# A Minibinder for a CheY-like Receiver Domain

The target is a CheY-like receiver (REC) domain from Algoriphagus, and the binder is a 75-residue minibinder.

Target sequence: MEFSEIVLIDDDKLYTEVVKRRLCGFGFRNKVRIFLDGSPAIDYIRSLSNNLNFQETILILLDLKMPVMDGWAFLDEFGKFDYHFKERFKIVVITNFIGMEQRNRAVSYKEVIGYYHKPFNKTSVRGILEDLKVSFYEE

Starting design, the first reference: QSLEEIRRARRELEEVVADILARFDEEVRRFARRFYAEWLPVIPEQGGSLEAYQDAVRWFKTLRAIAEEREAAAQ

The predicted pose of the binder on its target:
Amino acid sequence: MEFSEIVLIDDDKLYTEVVKRRLCGFGFRNKVRIFLDGSPAIDYIRSLSNNLNFQETILILLDLKMPVMDGWAFLDEFGKFDYHFKERFKIVVITNFIGMEQRNRAVSYKEVIGYYHKPFNKTSVRGILEDLKVSFYEE
Amino acid sequence: QSLEEIRRARRELEEVVADILARFDEEVRRFARRFYAEWLPVIPEQGGSLEAYQDAVRWFKTLRAIAEEREAAAQ
């Protein structure tokens, strides 16, 4: 399982700084890119879609509740990209929303491989690593 | 063993949080209080609590380090 980078999309500035450092502490050596709302995140992904040399895999850690462009709007905009381009992304939702309805909706997006409640902790990391392992073997 | 280890980890968590609340500005203090409230539901009352306390300690030590760096950069 190799990613060129981890993209963290969450409007909470201090939370994203803590998560970025905790990712390193959990053994992730990837570059971590932070977006505080979905709009600049979509712009970044669009720039990758225009790069004919882009062949890397990206892990996205996505919060659903954000101002301006929330995580649902992000997932809808992400869904508009070409199918083969989207396969380069693995999306894990990490959010304070609790409920089977929200979970079922999130995982209906093909690139969403996991759904976890905040805080981003050691238990969620174990789950994410297993989700990634399963996702790569299902290709 | 496990009960003594859990008590030590819980004490360490409380000490790190108290240190943050005593040293930093209201933005950091408010975040620490909210962050601690997020951790309470995920710390099991029995079984597995040692790992959860240790994980929380690492999170708050990380927050403390970030807060310290922000203060140093602001001078």
């Amino acid at each position: 399982m190799e990613f060129s980078e981890i993209v963290l999309i969450d409007d909470d500035k201090l939370y994203t700084e803590v998560v970025k450092r905790r990712l390193c502490g959990f053994g992730f050596r990837n570059k971590v890119r932070i977006f505080l709302d979905g709009s600049p995140a979509i712009d970044y992904i669009r720039s990758l879609s225009n790069n004919l040399n882009f062949q890397e895999t990206i892990l996205i850690l996505l919060d659903l509740k954000m101002p301006v462009m929330d995580g649902w709007a992000f997932l809808d905009e992400f869904g508009k990209f070409d199918y083969h381009f989207k396969e380069r992304f693995k999306i894990v939702v990490i959010t304070n929303f609790i409920g089977m309805e929200q979970r079922n909706r999130a995982v209906s997006y093909k690139e969403v491989i996991g759904y976890y409640h905040k805080p981003f902790n050691k238990t969620s990391v174990r789950g994410i690593l297993e989700d990634l392992k399963v996702s790569f073997y299902e290709e | 063993q496990s009960l003594e280890e859990i008590r030590r980890a819980r004490r360490e968590l409380e000490e790190v949080v108290a240190d943050i609340l005593a040293r930093f500005d209201e933005e950091v203090r408010r975040f620490a209080r909210r962050f601690y409230a997020e951790w309470l539901p995920v710390i099991p009352e029995q079984g597995g609590s040692l790992e959860a306390y240790q994980d929380a300690v690492r999170w708050f030590k990380t927050l403390r380090a970030i807060a310290e760096e922000r203060e140093a950069a602001a001078q």

No binding measurement enters this account: every structure and every outcome below is computed.

## Helix 3 beside Lys122

The first variant carries Asp55Pro, a replacement in the binder's helix 3. It is far inferior to the reference by the score. In the reference, Asp55 forms a salt bridge with the target's Arg22, packs against Asn121 and Lys122, and hydrogen-bonds to the backbone of Lys122. Pro55 keeps none of this and only grazes Thr123. The damage also reaches binder residue Glu51, which loses its packing on Lys122 and its salt bridges with Lys122 and Arg126. A likely reason is that proline has no charge to offer these basic residues and also tends to disrupt a helix. The starting design remains the reference.

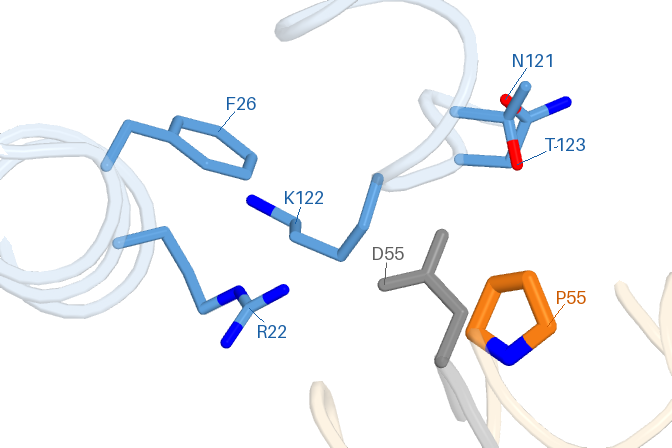
Close-up of Asp55Pro, with the old side chain in gray, the new one in orange and target residues Arg22, Phe26, Asn121, Lys122 and Thr123 in blue. In every panel, a dashed line is a polar contact in that particular model; the text counts only contacts that most of the models share.

## Helix 3 along Leu14 to Arg22

Further along helix 3, the next variant makes the replacement Ile66Leu. By the score it is level with the reference. Ile66 packs on the target's Glu17, Val18 and Arg21, and Leu66 packs on the same three residues. The two side chains are both aliphatic and equal in size, which probably explains why the exchange costs nothing in the prediction. It also gains nothing, so the reference keeps Ile66.

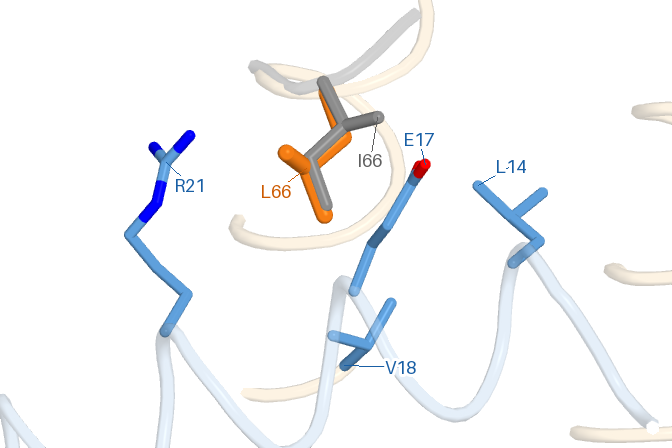
Close-up of Ile66Leu, with target residues Leu14, Glu17, Val18 and Arg21.

The same position now receives a polar side chain, in the variant Ile66Gln. This one is far inferior by the score. The model does not place the variant reliably against the target, so there are no trustworthy new contacts to set beside the old packing on Glu17, Val18 and Arg21. Glutamine is not much different in length from leucine, so the likelier problem is its polar amide, which is poorly suited to replace an aliphatic group next to Val18. Ile66 stays in the reference.

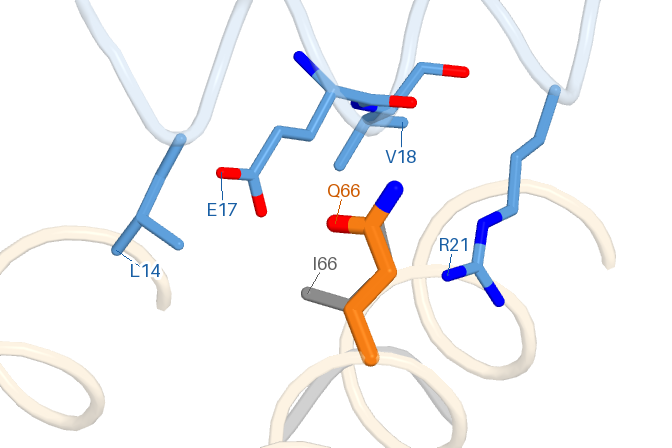
Close-up of Ile66Gln, with the variant laid onto the earlier design's pose and target residues Leu14, Glu17, Val18 and Arg21 drawn.

Arg70Glu reverses a charge one helical turn beyond Ile66. The variant is inferior to the reference by the score. Arg70 packs on the target's Leu14 and forms a salt bridge with Glu17, whereas Glu70 makes only slight contact with Leu14. Elsewhere, binder residue Val42 loses its packing on Pro119. The simplest inference is electrostatic: an acidic side chain cannot pair with the acidic Glu17 and is more likely to be repelled by it. Arg70 is retained.

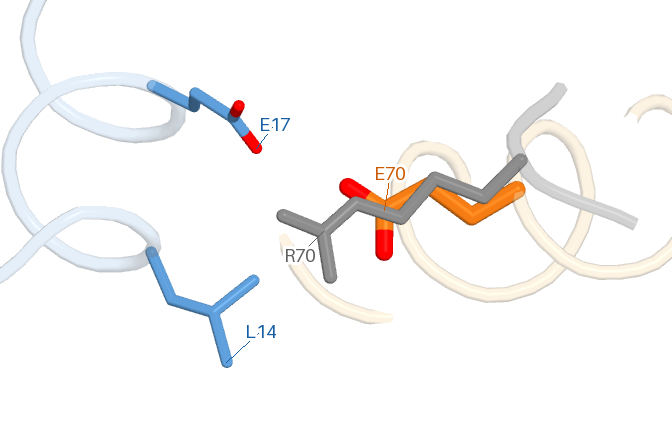
Close-up of Arg70Glu, with target residues Leu14 and Glu17.

Position 66 returns in the variant Ile66Val, which shortens the side chain while leaving it aliphatic. The score puts it on a par with the reference. Val66 packs on Glu17, Val18 and Arg21, just as Ile66 does. Taken with the leucine and glutamine variants, this suggests that apolar character matters more here than the exact shape of the side chain. The reference is unchanged.

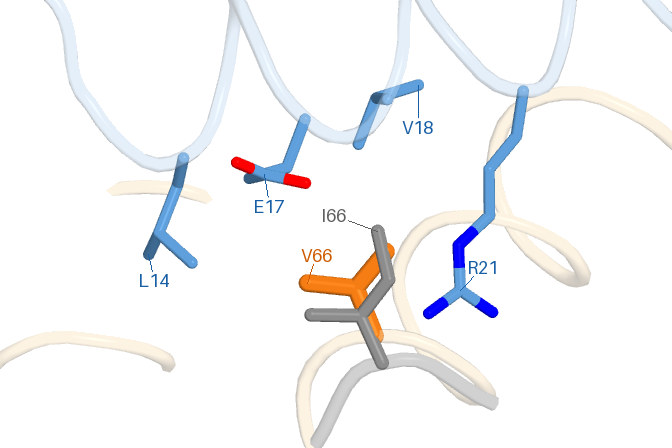
Close-up of Ile66Val, with target residues Leu14, Glu17, Val18 and Arg21.

One turn before Ile66 sits Thr62, and the next variant carries Thr62Gln. It proves inferior by the score. Thr62 packs on the target's Val18 and Arg21; Gln62 keeps Arg21 but loses Val18. Two other contacts change, as binder residue Glu27 begins to pack on Leu14 and Arg58 stops packing on Arg22. Glutamine is larger than threonine and ends in a polar amide, so it is plausibly a poorer neighbor for Val18. The reference keeps Thr62.

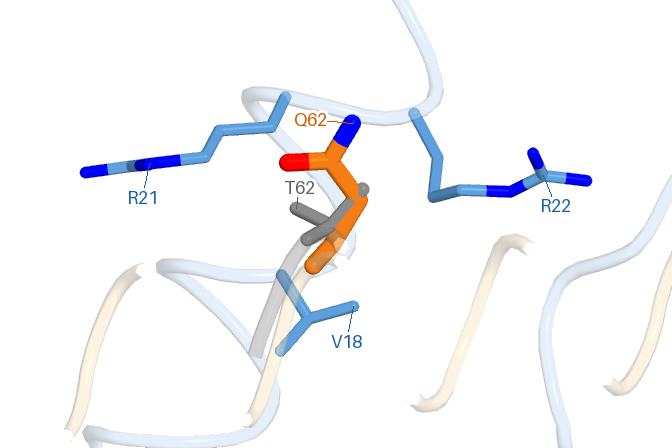
Close-up of Thr62Gln, with target residues Val18, Arg21 and Arg22.

## Helix 2 between Tyr15 and Pro119

On helix 2, Phe35Ile exchanges an aromatic side chain for a smaller aliphatic one. The variant is superior to the reference by the score. Phe35 packs on the target's Tyr15, while Ile35 packs on Pro119 instead. Around it, Glu27 gains packing on Leu14 and Trp59 gains packing on Pro119, but Val42 loses Pro119, Arg58 loses Arg22 and Trp59 loses Val19. The smaller side chain may simply fit this surface better, though with gains and losses so mixed, the contacts do not settle the matter. Phe35Ile is carried forward, and the design containing it becomes the reference.

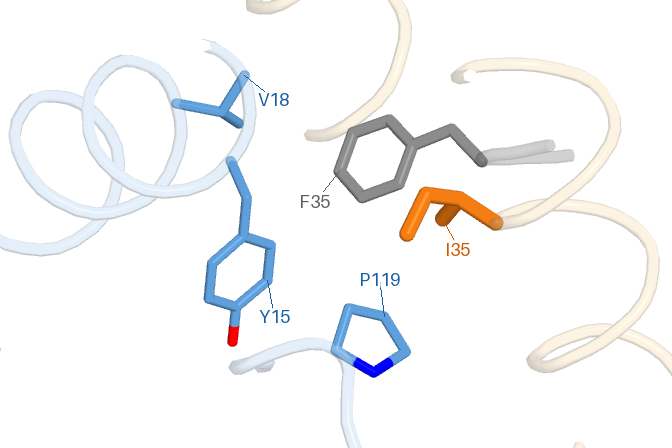
Close-up of Phe35Ile, with target residues Tyr15, Val18 and Pro119.

## Helix 3 near Arg21 and Arg22

Arg58Glu, tried on the new reference, reverses a charge on helix 3. The score finds no real difference between the two. Arg58 makes only marginal contact with the target's Arg22, and so does Glu58. An acid might be expected to pair with Arg22, but no salt bridge appears in the model. Binder residue Glu38 also loses a hydrogen bond to Asn96. With so little contact before or after, the charge at position 58 probably has little influence. Arg58 stays.

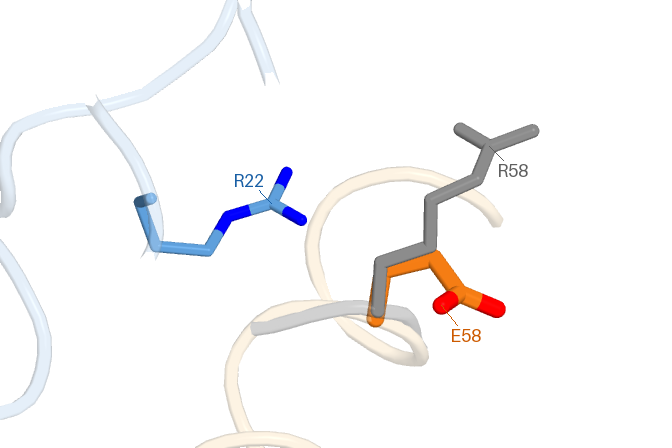
Close-up of Arg58Glu, with target residue Arg22.

The replacement Ala65Arg puts a long, charged side chain where helix 3 has a small one. The variant matches the reference by the score. Ala65 lies at the margin of the interface, just touching the target's Arg21, and Arg65 does no more than that. The added length brings no new partner, and a basic side chain has no charge attraction to offer Arg21. The reference keeps Ala65.

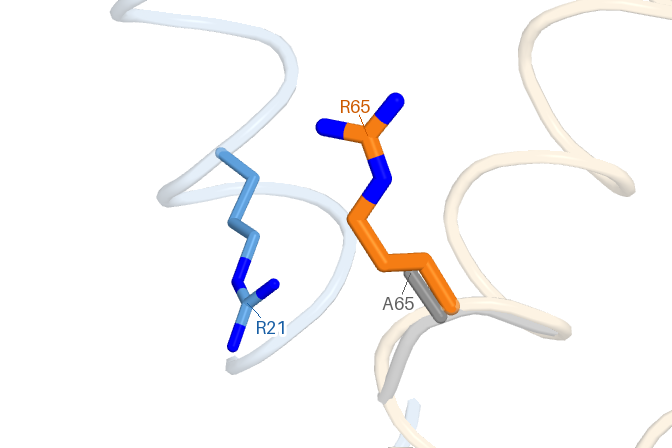
Close-up of Ala65Arg, with target residue Arg21.

## Both helices around Leu14 and Val18

Glu27Lys changes the sign of a charge on helix 2. By the score, this variant and the reference are equivalent. Glu27 packs on the target's Leu14, and Lys27 has no lasting contact with the target. In other parts of the interface, Gln46 gains a hydrogen bond to Thr123 while Trp59 loses its packing on Pro119. Leu14 is apolar and offers no charge for either side chain to pair with, which may be why the swap matters so little. Glu27 remains in place.

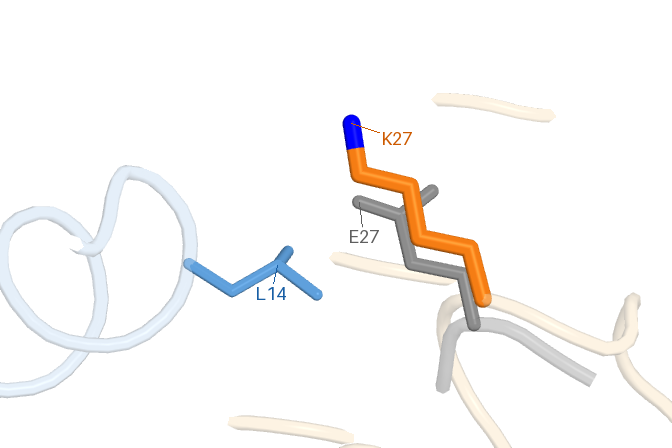
Close-up of Glu27Lys, with target residue Leu14.

Thr62 is tested again, this time with the replacement Thr62Val. The outcome is a tie by the score. In the current reference Thr62 packs on the target's Val18, Arg21 and Arg22; Val62 keeps the first two and gives up Arg22. Valine is close to threonine in size, so it can plausibly stay against Val18, the contact that the larger glutamine lost. The reference does not change.

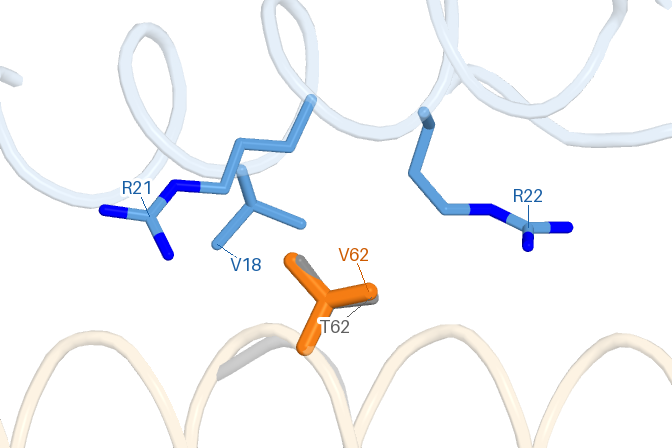
Close-up of Thr62Val, with target residues Val18, Arg21 and Arg22.

## Helix 2 towards Asn96 and the Pro119 loop

In Pro44Arg, a helix 2 proline gives way to a long basic residue. The variant is superior to the reference by the score. Neither Pro44 nor Arg44 has a stable contact with the target, so direct contact does not account for the result. Two changes appear elsewhere: Gln46 gains a hydrogen bond to Thr123, and Asp55 gains packing on Asn121. The first of these also appeared with Glu27Lys, without any advantage in the score. Since proline is generally unfavorable inside a helix, its removal may help the binder itself, but that remains an inference. Pro44Arg joins Phe35Ile in the reference.

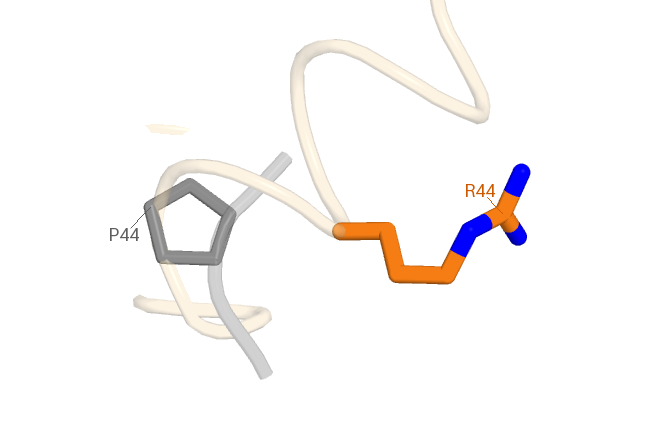
Close-up of Pro44Arg, where no target residue is close enough to be drawn.

Glu38Arg, also on helix 2, is another reversal of charge. It is neither superior nor inferior by the score. Glu38 hydrogen-bonds to the target's Asn96 and packs on Pro119. Arg38 keeps a hydrogen bond to Asn96 but packs on that residue rather than on Pro119. Asparagine is polar and uncharged, so it can plausibly accommodate either side chain. The reference retains Glu38.

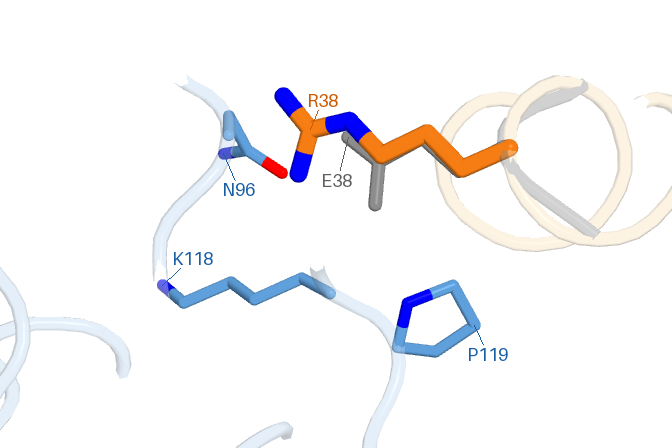
Close-up of Glu38Arg, with target residues Asn96, Lys118 and Pro119.

One turn earlier on the same helix, Arg34Tyr replaces a basic side chain with an aromatic one. The variant is even with the reference by the score. Arg34 forms a salt bridge with the target's Asp12; Tyr34 gives this up and hydrogen-bonds to Asn96. Beside it, Ile35 gains packing on Tyr15 and Pro119. Tyrosine cannot replace the positive charge, but its hydroxyl group can hydrogen-bond, and the new contacts may offset the lost salt bridge. Arg34 is kept.

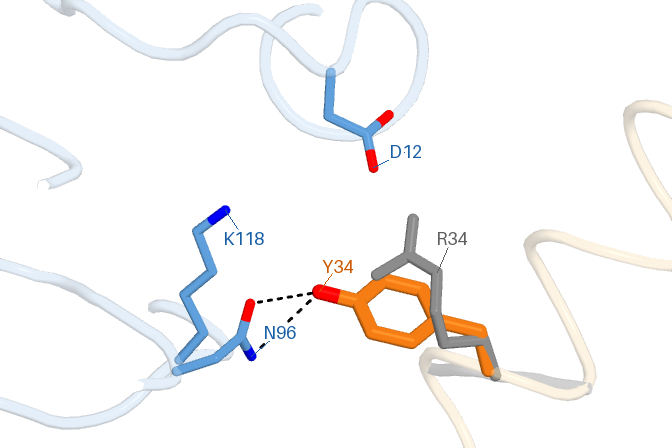
Close-up of Arg34Tyr, with target residues Asp12, Asn96 and Lys118.

## Charged positions on both helices

Glu69Arg, on helix 3, sets a basic side chain against a basic part of the target. The score rates the variant about the same as the reference. Glu69 forms a salt bridge with the target's Arg21, whereas Arg69 places a like charge close to it. Opposite charges should suit this spot better, yet the predicted outcome does not register the loss, and the contacts do not show why. The reference keeps Glu69.

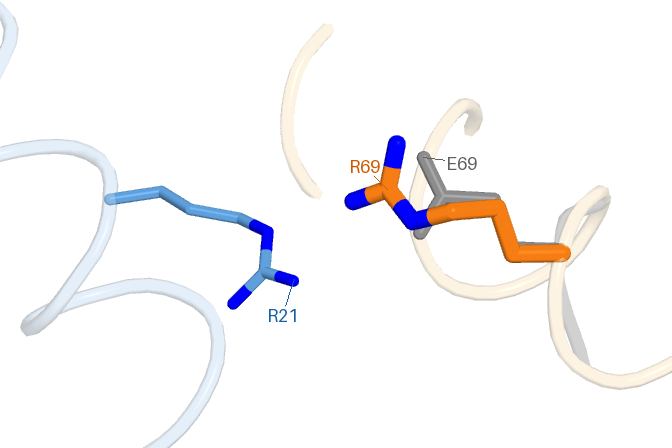
Close-up of Glu69Arg, with target residue Arg21.

Glu45Lys alters a helix 2 residue next to Arg44. Here too the score shows no meaningful change. Neither Glu45 nor Lys45 has a steady contact with the target, and the one recorded difference is that Trp59 loses its packing on Arg22. A side chain without a partner on the target can plausibly change charge at little cost. Glu45 stays in the reference.

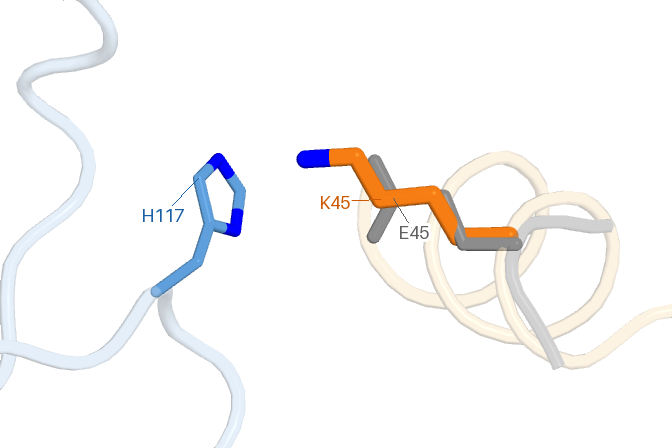
Close-up of Glu45Lys, with target residue His117.

## The resulting design

The best design overall is the starting sequence with two replacements, Phe35Ile and Pro44Arg. It is far superior to the starting design by the score, and its interface is predicted with confidence.

Final design: QSLEEIRRARRELEEVVADILARFDEEVRRFARRIYAEWLPVIREQGGSLEAYQDAVRWFKTLRAIAEEREAAAQ

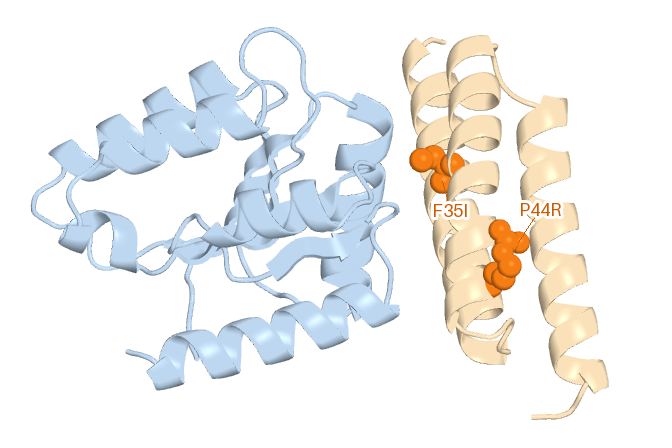
The whole final complex, with the target in pale blue, the binder in pale orange and the side chains that differ from the start shown as orange spheres.

## What this target wants from a binder

The predictions favor an apolar strip on helix 3 facing the target's Val18. Position 66 needs an aliphatic side chain: isoleucine, leucine and valine are equivalent by the score, and glutamine is far inferior. Position 62 favors a compact residue, either threonine or valine, over glutamine.

Charge matters at some positions around that strip. Asp55 meets Arg22 and Lys122, and proline there is best avoided; whether another polar residue could serve is untested. Arginine is preferred to glutamate at position 70, near Leu14 and Glu17, although in the final model only the packing on Leu14 persists. Opposite charge is not a universal rule, however, since Glu69 can become arginine beside Arg21 without a predicted penalty.

On helix 2, isoleucine is favored over phenylalanine at position 35, though its contacts shift between models and none is firm in the final one. Arginine is favored over proline at position 44 without touching the target, so a useful replacement need not lie at the interface. Positions 27, 34, 38, 45, 58 and 65 tolerate the single replacement tried at each, which leaves them open to other design needs.

Phe31, Trp39, Glu51, Trp59 and Leu63 also make contacts in the final model. None of them was varied, so their importance is suggested by the structure alone.